# Side-chain substitutions in a minibinder against MreB

This site on MreB, the rod shape-determining protein of Hymenobacter, posed a mixed chemical problem. It consisted mostly of loops, with greasy side chains at the N-terminus and a tryptophan flanked by two arginines. A binder had to cover nonpolar surface while accommodating positive charge.

Target sequence: MLDLFASSNLYVKIYPDEMEVTYLKDNLTIRRQASQKFSSDRMLIADFHAAEEHLKSIIKELPTRWRSHTMLIQHMVDLGGGLYEVEKRALRDISDHVGAKRVFIVPHTDELSTEEAVHKLAMGLKGGAFMPPDLVT

Starting minibinder, 77 residues: SEELEDKMLAYMNKIFQQAEDFKKANGGNVSKKELYDFLVDGFKEMRKTLQIDMDEDVFLQAVRKPIARMISEVLND

Predicted starting complex, target first:
């Protein structure tokens, strides 16, 4: 109630040293290689500061820069064991640091269409029995 | 409305630029309080200019998070 704006819904895909952010309402996508590497052979996010700065730089280019953000975040690389709890925590911490109000993690690498991402976020925000089985918080 | 929100976001970019210019005009040395007061004045002008139908105190409470974020970014915190 205290937020003047509806939260902006972002679909964030993280690739090795690259991120793609889609503002879902307008289907506006920015995909950009990081100037400072944040990935390693064993960890998609090995340098948290570099990853945070890269995500922040993309968000600053969105028309909704000053809104609160709800983020659907997807780890696009299968590093041979699925998404560990420490990696989920890293994704949440990076998202929180760049100002996300709510964070949902997609723990698999299958890309979502804009319509699928919009639907999953809507259901995730409802929570409880509506939580999609392929989302974690 | 959606159009009003877009106008507000665009206006907020103007407020942010004015805050950066305010910091420069003071030799790069402004306090959080000085910056807060400057930004509050900017948001009050936005409310008037865009004819936002909300009480001023309620409006300022509703924009407190964007104001805090602008302060952090201007001061590079």
């Amino acid at each position: 109630m205290l937020d003047l704006f509806a939260s902006s819904n972002l679909y964030v895909k993280i690739y090795p040293d690259e991120m793609e952010v889609t503002y879902l309402k307008d289907n506006l996508t920015i995909r950009r290689q990081a100037s400072q590497k944040f990935s390693s052979d064993r960890m998609l996010i090995a340098d948290f500061h570099a990853a945070e700065e890269h995500l922040k730089s993309i968000i600053k280019e969105l028309p909704t820069r000053w809104r609160s953000h709800t983020m659907l975040i997807q780890h696009m690389v299968d590093l041979g064991g699925g998404l560990y709890e420490v990696e989920k925590r890293a994704l949440r911490d990076i998202s929180d640091h760049v100002g996300a109000k709510r964070v949902f993690i997609v723990p698999h690498t299958d890309e979502l269409s804009t319509e699928e991402a919009v639907h999953k976020l809507a259901m995730g925000l409802k929570g409880g029995a509506f939580m999609p089985p392929d989302l974690v918080t | 409305s959606e159009e009003l929100e877009d106008k507000m976001l665009a206006y907020m970019n103007k407020i942010f630029q004015q805050a950066e210019d305010f910091k420069k005009a003071n030799g790069g040395n402004v306090s959080k309080k000085e910056l807060y007061d400057f930004l509050v004045d900017g948001f009050k002008e936005m409310r008037k200019t865009l004819q936002i139908d909300m009480d001023e105190d309620v409006f300022l409470q509703a924009v407190r998070k964007p104001i805090a974020r602008m302060i952090s970014e201007v001061l590079n915190d």

All structures and binding effects came from computer modelling, with nothing measured.

Initially, binder Met8, Met54, Phe59 and Ala62 lay against target Leu4. Binder Met12, Phe16, Arg69, Met70 and Glu73 surrounded target Trp66. Each candidate was made from the running best, beginning with this design.

1. A10P+P66V strengthened predicted binding and became the running best. Binder position 10, in helix 1, had no steady target contact before or after. In helix 3, Pro66 had only grazed target Trp66, whereas valine packed against target Phe5. Added nonpolar contact or a more regular helix 3 may have helped, but neither substitution was tested alone.

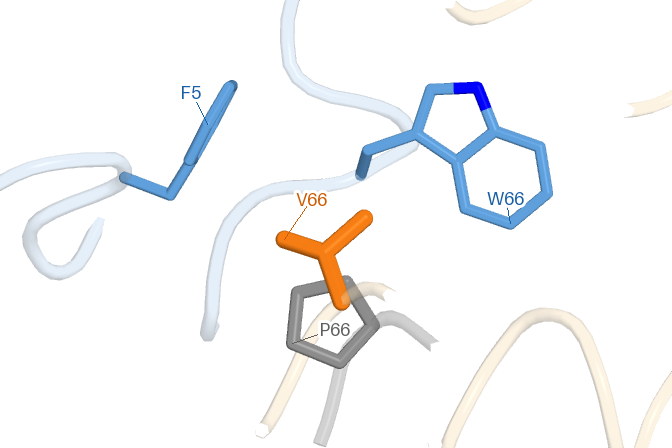
P66V beside target Phe5 and Trp66, with the old side chain gray, the new one orange and target residues blue. Dashes in these pictures mark polar contacts in a single prediction; the discussion ignores those that don't recur across predictions.

2. With L9D, predicted binding was stronger, and the substitution was carried forward. The helix 1 leucine had rested on target Pro63. Aspartate kept that contact, added target Thr64 and formed a salt bridge with target Arg67, while binder Asp6 paired with target Lys25. A carboxylate probably suited these basic surroundings better than a hydrocarbon.

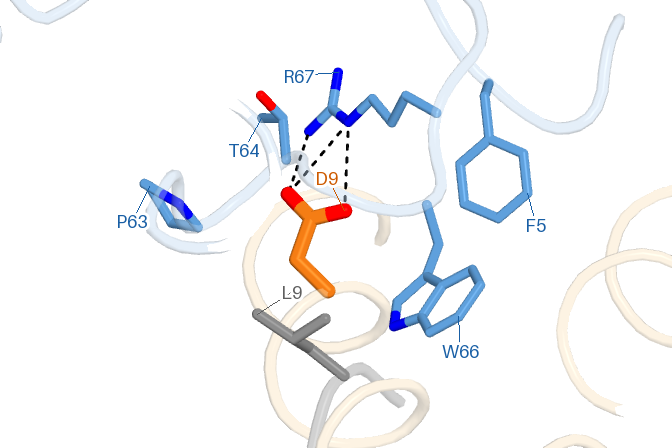
L9D with target Pro63, Thr64 and Arg67.

3. R69Y+E73R made predicted binding much weaker and was set aside. Both helix 3 positions still touched target Trp66, but the pose shifted. Tyrosine lacked binder Arg69's hydrogen bonds to the target backbone, and arginine at 73 ended the salt bridge to target Arg65. Either loss, or repulsion between arginines, could have contributed.

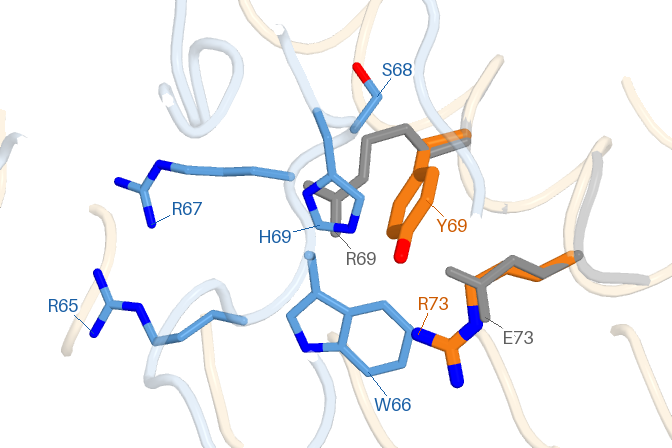
R69Y+E73R near target Arg65, Trp66 and Arg67, with the old binder laid onto the new pose.

4. N13D left predicted binding about the same and was not kept. Like asparagine, aspartate at this helix 1 position hydrogen-bonded to target Trp66. The similar shape apparently preserved the interaction, and the added charge found no salt-bridge partner.

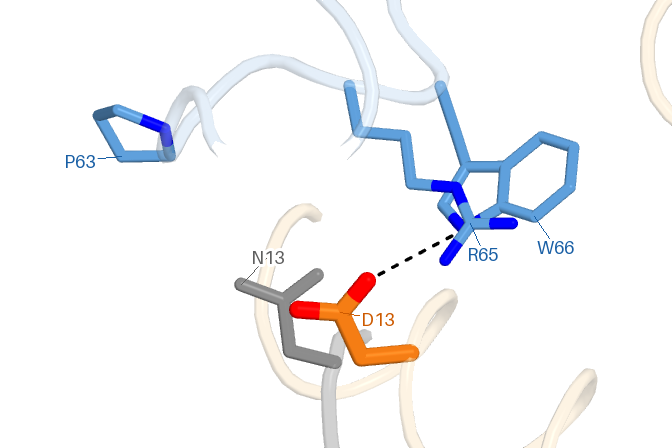
N13D beside target Pro63, Arg65 and Trp66.

5. Predicted binding weakened with D9Q, so the binder retained Asp9. Glutamine hydrogen-bonded to the backbone of target Arg65 and Trp66 but gave up the salt bridge to target Arg67. Binder Asp6 also lost its pairing with target Lys25. Neutral hydrogen bonds seemed an inadequate exchange for complementary charge.

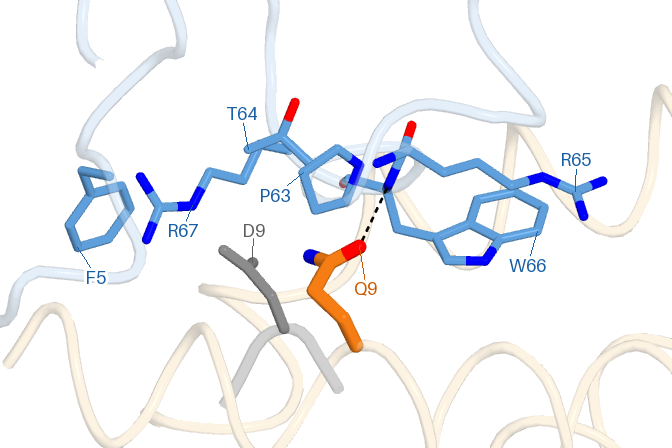
D9Q alongside the target loop from Pro63 to Arg67.

6. A62W made no appreciable difference to predicted binding and was dropped. The helix 3 alanine had brushed target Leu4, and the far larger tryptophan only skimmed target Leu2 and Phe5. Binder Met8 and Met12 meanwhile lost their packing on target Phe5. The extra bulk apparently found no snug place to sit.

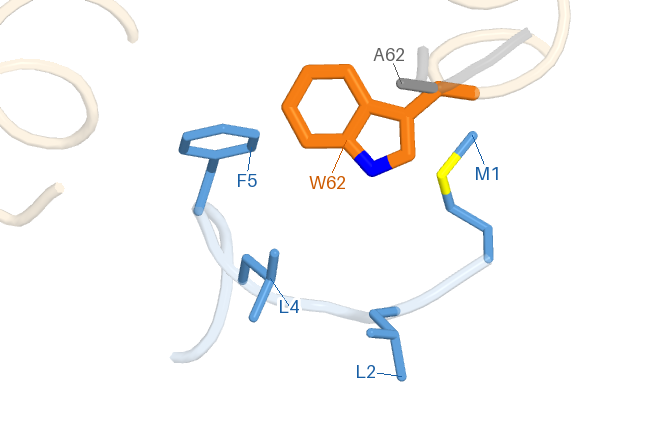
A62W near target Met1, Leu2, Leu4 and Phe5.

7. After N13M, predicted binding was essentially unchanged, and the running best stood. Methionine traded the hydrogen bond to target Trp66 for packing against target Arg65, and binder Met54 gained contact with target Leu4. That hydrogen bond therefore appeared replaceable.

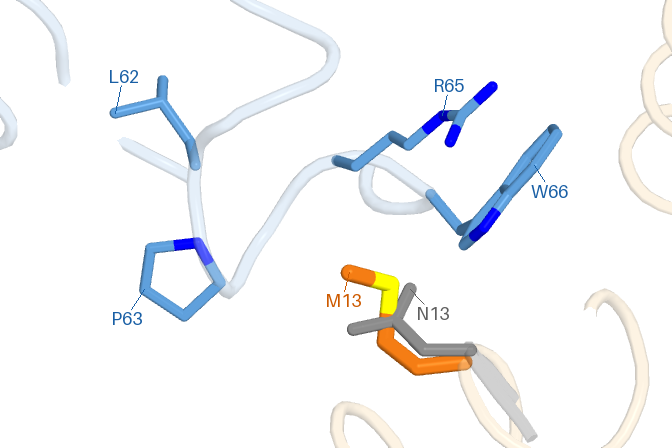
N13M with target Leu62, Pro63, Arg65 and Trp66.

8. V63F gave much stronger predicted binding and a new running best. From helix 3, valine had scarcely reached target Leu4, but phenylalanine packed against target Met1 and Phe5. The ring plausibly spanned a gap to the greasy N-terminus. Elsewhere, binder Glu2 replaced binder Glu5 in a salt bridge to target Arg67.

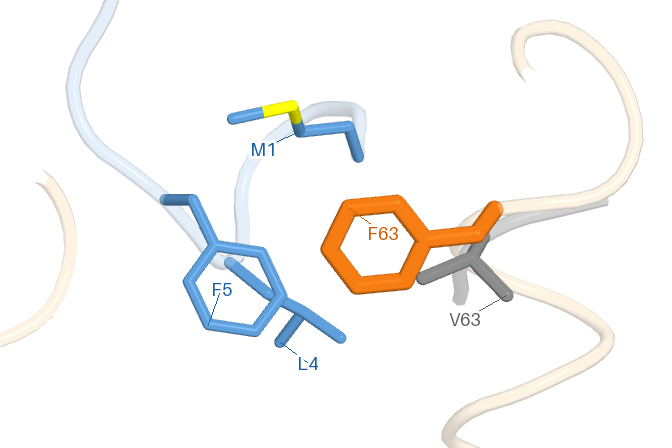
V63F beside target Met1, Leu4 and Phe5.

9. The F16V+E73L candidate had much weaker predicted binding and was discarded. Binder Phe16, in helix 1, had lain against target Trp66; valine met target Arg65 instead. Leucine at 73 still touched the tryptophan but could not form a salt bridge. The pose shifted, and a new pairing of binder Glu20 with target Arg65 evidently did not offset the combined changes.

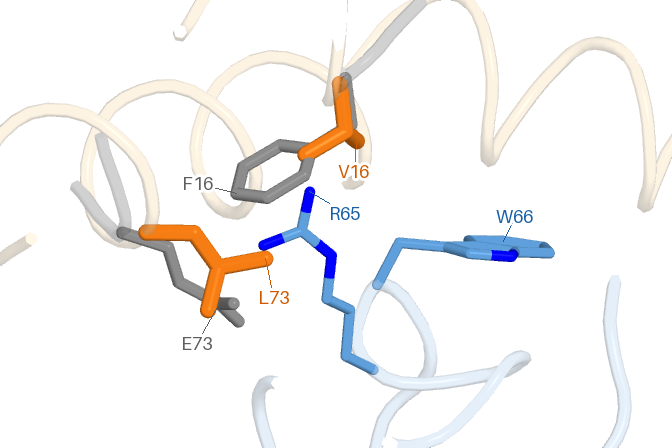
F16V+E73L near target Arg65 and Trp66, with the old binder superimposed on the new pose.

10. E5L weakened predicted binding and was not adopted. The helix 1 glutamate had contacted target Phe5, Ala6 and Arg67 and hydrogen-bonded to that alanine's backbone. Leucine packed against target Leu4, Ala6 and Arg67 without the bond, while binder Met8 and Met54 lost target Phe5. The polar contact may have helped position the target's N-terminal loop.

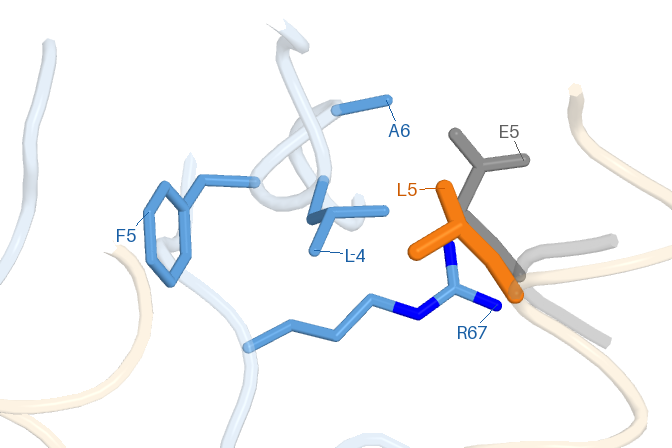
E5L with target Leu4, Phe5, Ala6 and Arg67.

11. With F16L+V66G, predicted binding became much weaker, leaving the running best in place. Leucine at 16 still touched target Trp66, but glycine lost the contact that binder Val66 by then made with that ring, and the pose moved. Reduced packing and glycine's tendency to loosen helices were both plausible causes, which this pair could not separate.

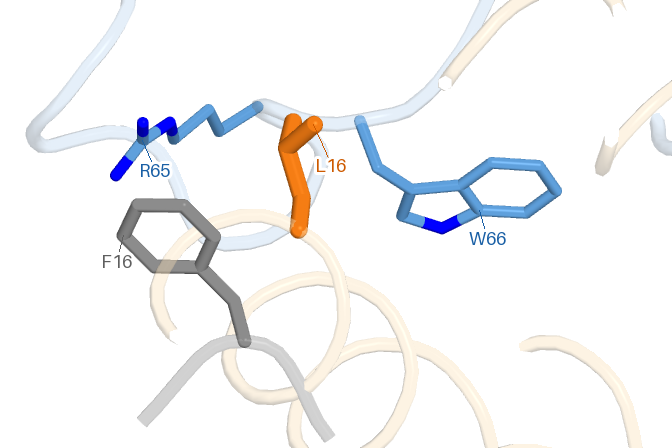
F16L beside target Arg65 and Trp66.

12. A62G+E73A greatly weakened predicted binding and was rejected. Binder Ala62's backbone hydrogen bond with target Met1 disappeared as the pose shifted. Alanine at 73 touched target Arg65 and Trp66 and made a backbone hydrogen bond to the arginine, but the salt bridge was gone. Lost charge, a more flexible helix 3, or both may have been responsible.

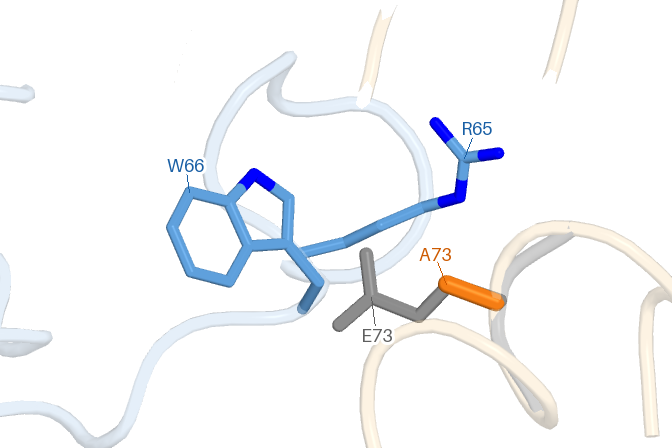
E73A near target Arg65 and Trp66, with the old binder laid onto the new pose.

13. Predicted binding held roughly level with E2N, which was not retained. In the binder's N-terminal loop, asparagine stayed against target Lys25, lost target Ala6 and replaced the salt bridge to target Arg67 with a hydrogen bond. Charge here seemed dispensable, perhaps because binder Asp6 and Asp9 also paired with that arginine.

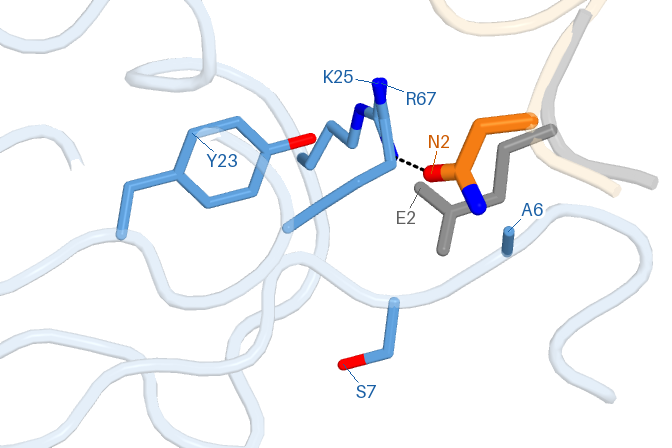
E2N with target Ala6, Lys25 and Arg67.

14. N13Y+R69E produced about the same predicted binding, and neither substitution was carried forward. Tyrosine hydrogen-bonded to the backbone of target Lys60 and Leu62 and packed against target Pro63, Arg65 and Trp66. Glutamate at 69 stayed on the tryptophan, losing a hydrogen bond to target Arg65's backbone but removing a like charge near that residue. Gains and losses may have cancelled.

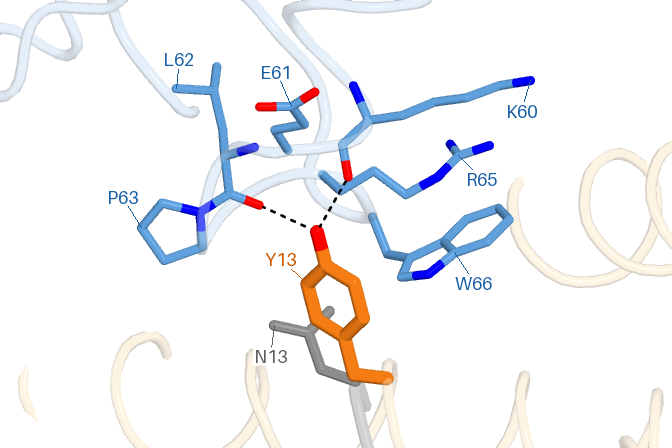
N13Y beside target Lys60, Leu62, Pro63, Arg65 and Trp66.

15. E73Q led to much weaker predicted binding, so the binder kept Glu73. Glutamine preserved packing on target Trp66 but lost the salt bridge to target Arg65, and the pose changed. Because this lone substitution removed charge while nearly preserving shape, it gave the clearest evidence that the bridge helped anchor the modelled complex.

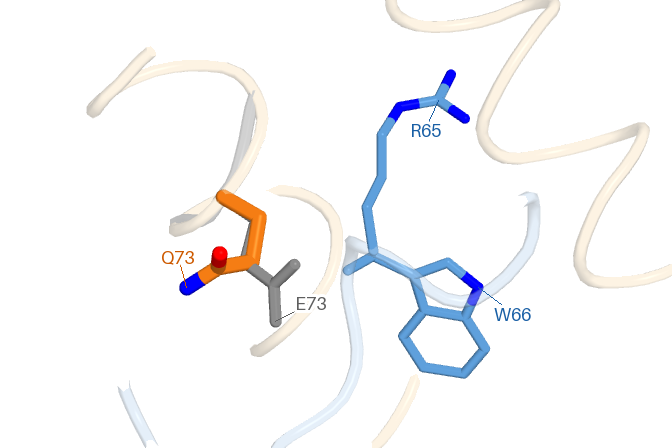
E73Q near target Arg65 and Trp66, with the old binder overlaid on the new pose.

16. For M70F, predicted binding was much weaker, and the candidate was passed over. Both side chains packed against target Trp66 from helix 3, so that contact alone did not explain the result. The pose shifted, and binder Glu2 lost its salt bridge to target Arg67. Possibly a rigid ring could not fit where flexible methionine had.

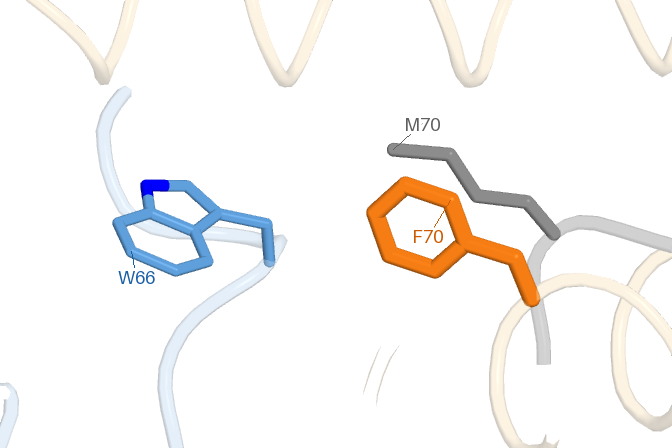
M70F beside target Trp66.

The best design overall was candidate 8, carrying L9D+A10P+V63F+P66V. Its predicted binding was much stronger than the starting design's, and its interface was modelled with confidence.

Final sequence: SEELEDKMDPYMNKIFQQAEDFKKANGGNVSKKELYDFLVDGFKEMRKTLQIDMDEDVFLQAFRKVIARMISEVLND

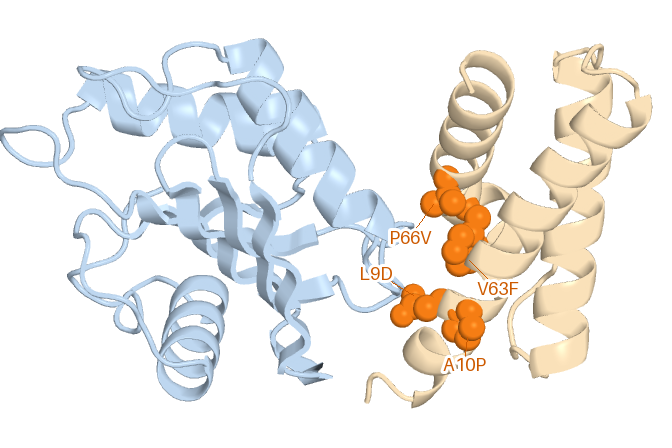
The final complex, with the target pale blue, the binder pale orange and side chains that differ from the start as orange spheres.

The predictions favored a binder that combined two nonpolar patches with well-placed acids. At the target's N-terminus, they preferred an aromatic side chain at binder position 63, reaching target Met1 and Phe5. Around target Trp66, they favored keeping binder Phe16, Val66 and flexible Met70, although only the methionine was tested alone. The preferred acids were binder Glu73 against target Arg65, binder Asp9 against target Arg67, and binder Glu5 at the backbone of target Ala6.

Binder positions 2, 13 and 62 accepted some substitutions without predicted gain. The changes to avoid, by these predictions, were removing the charge at 5, 9 or especially 73, placing phenylalanine at 70, and the tested pairs that shrank position 16 or put glycine into helix 3.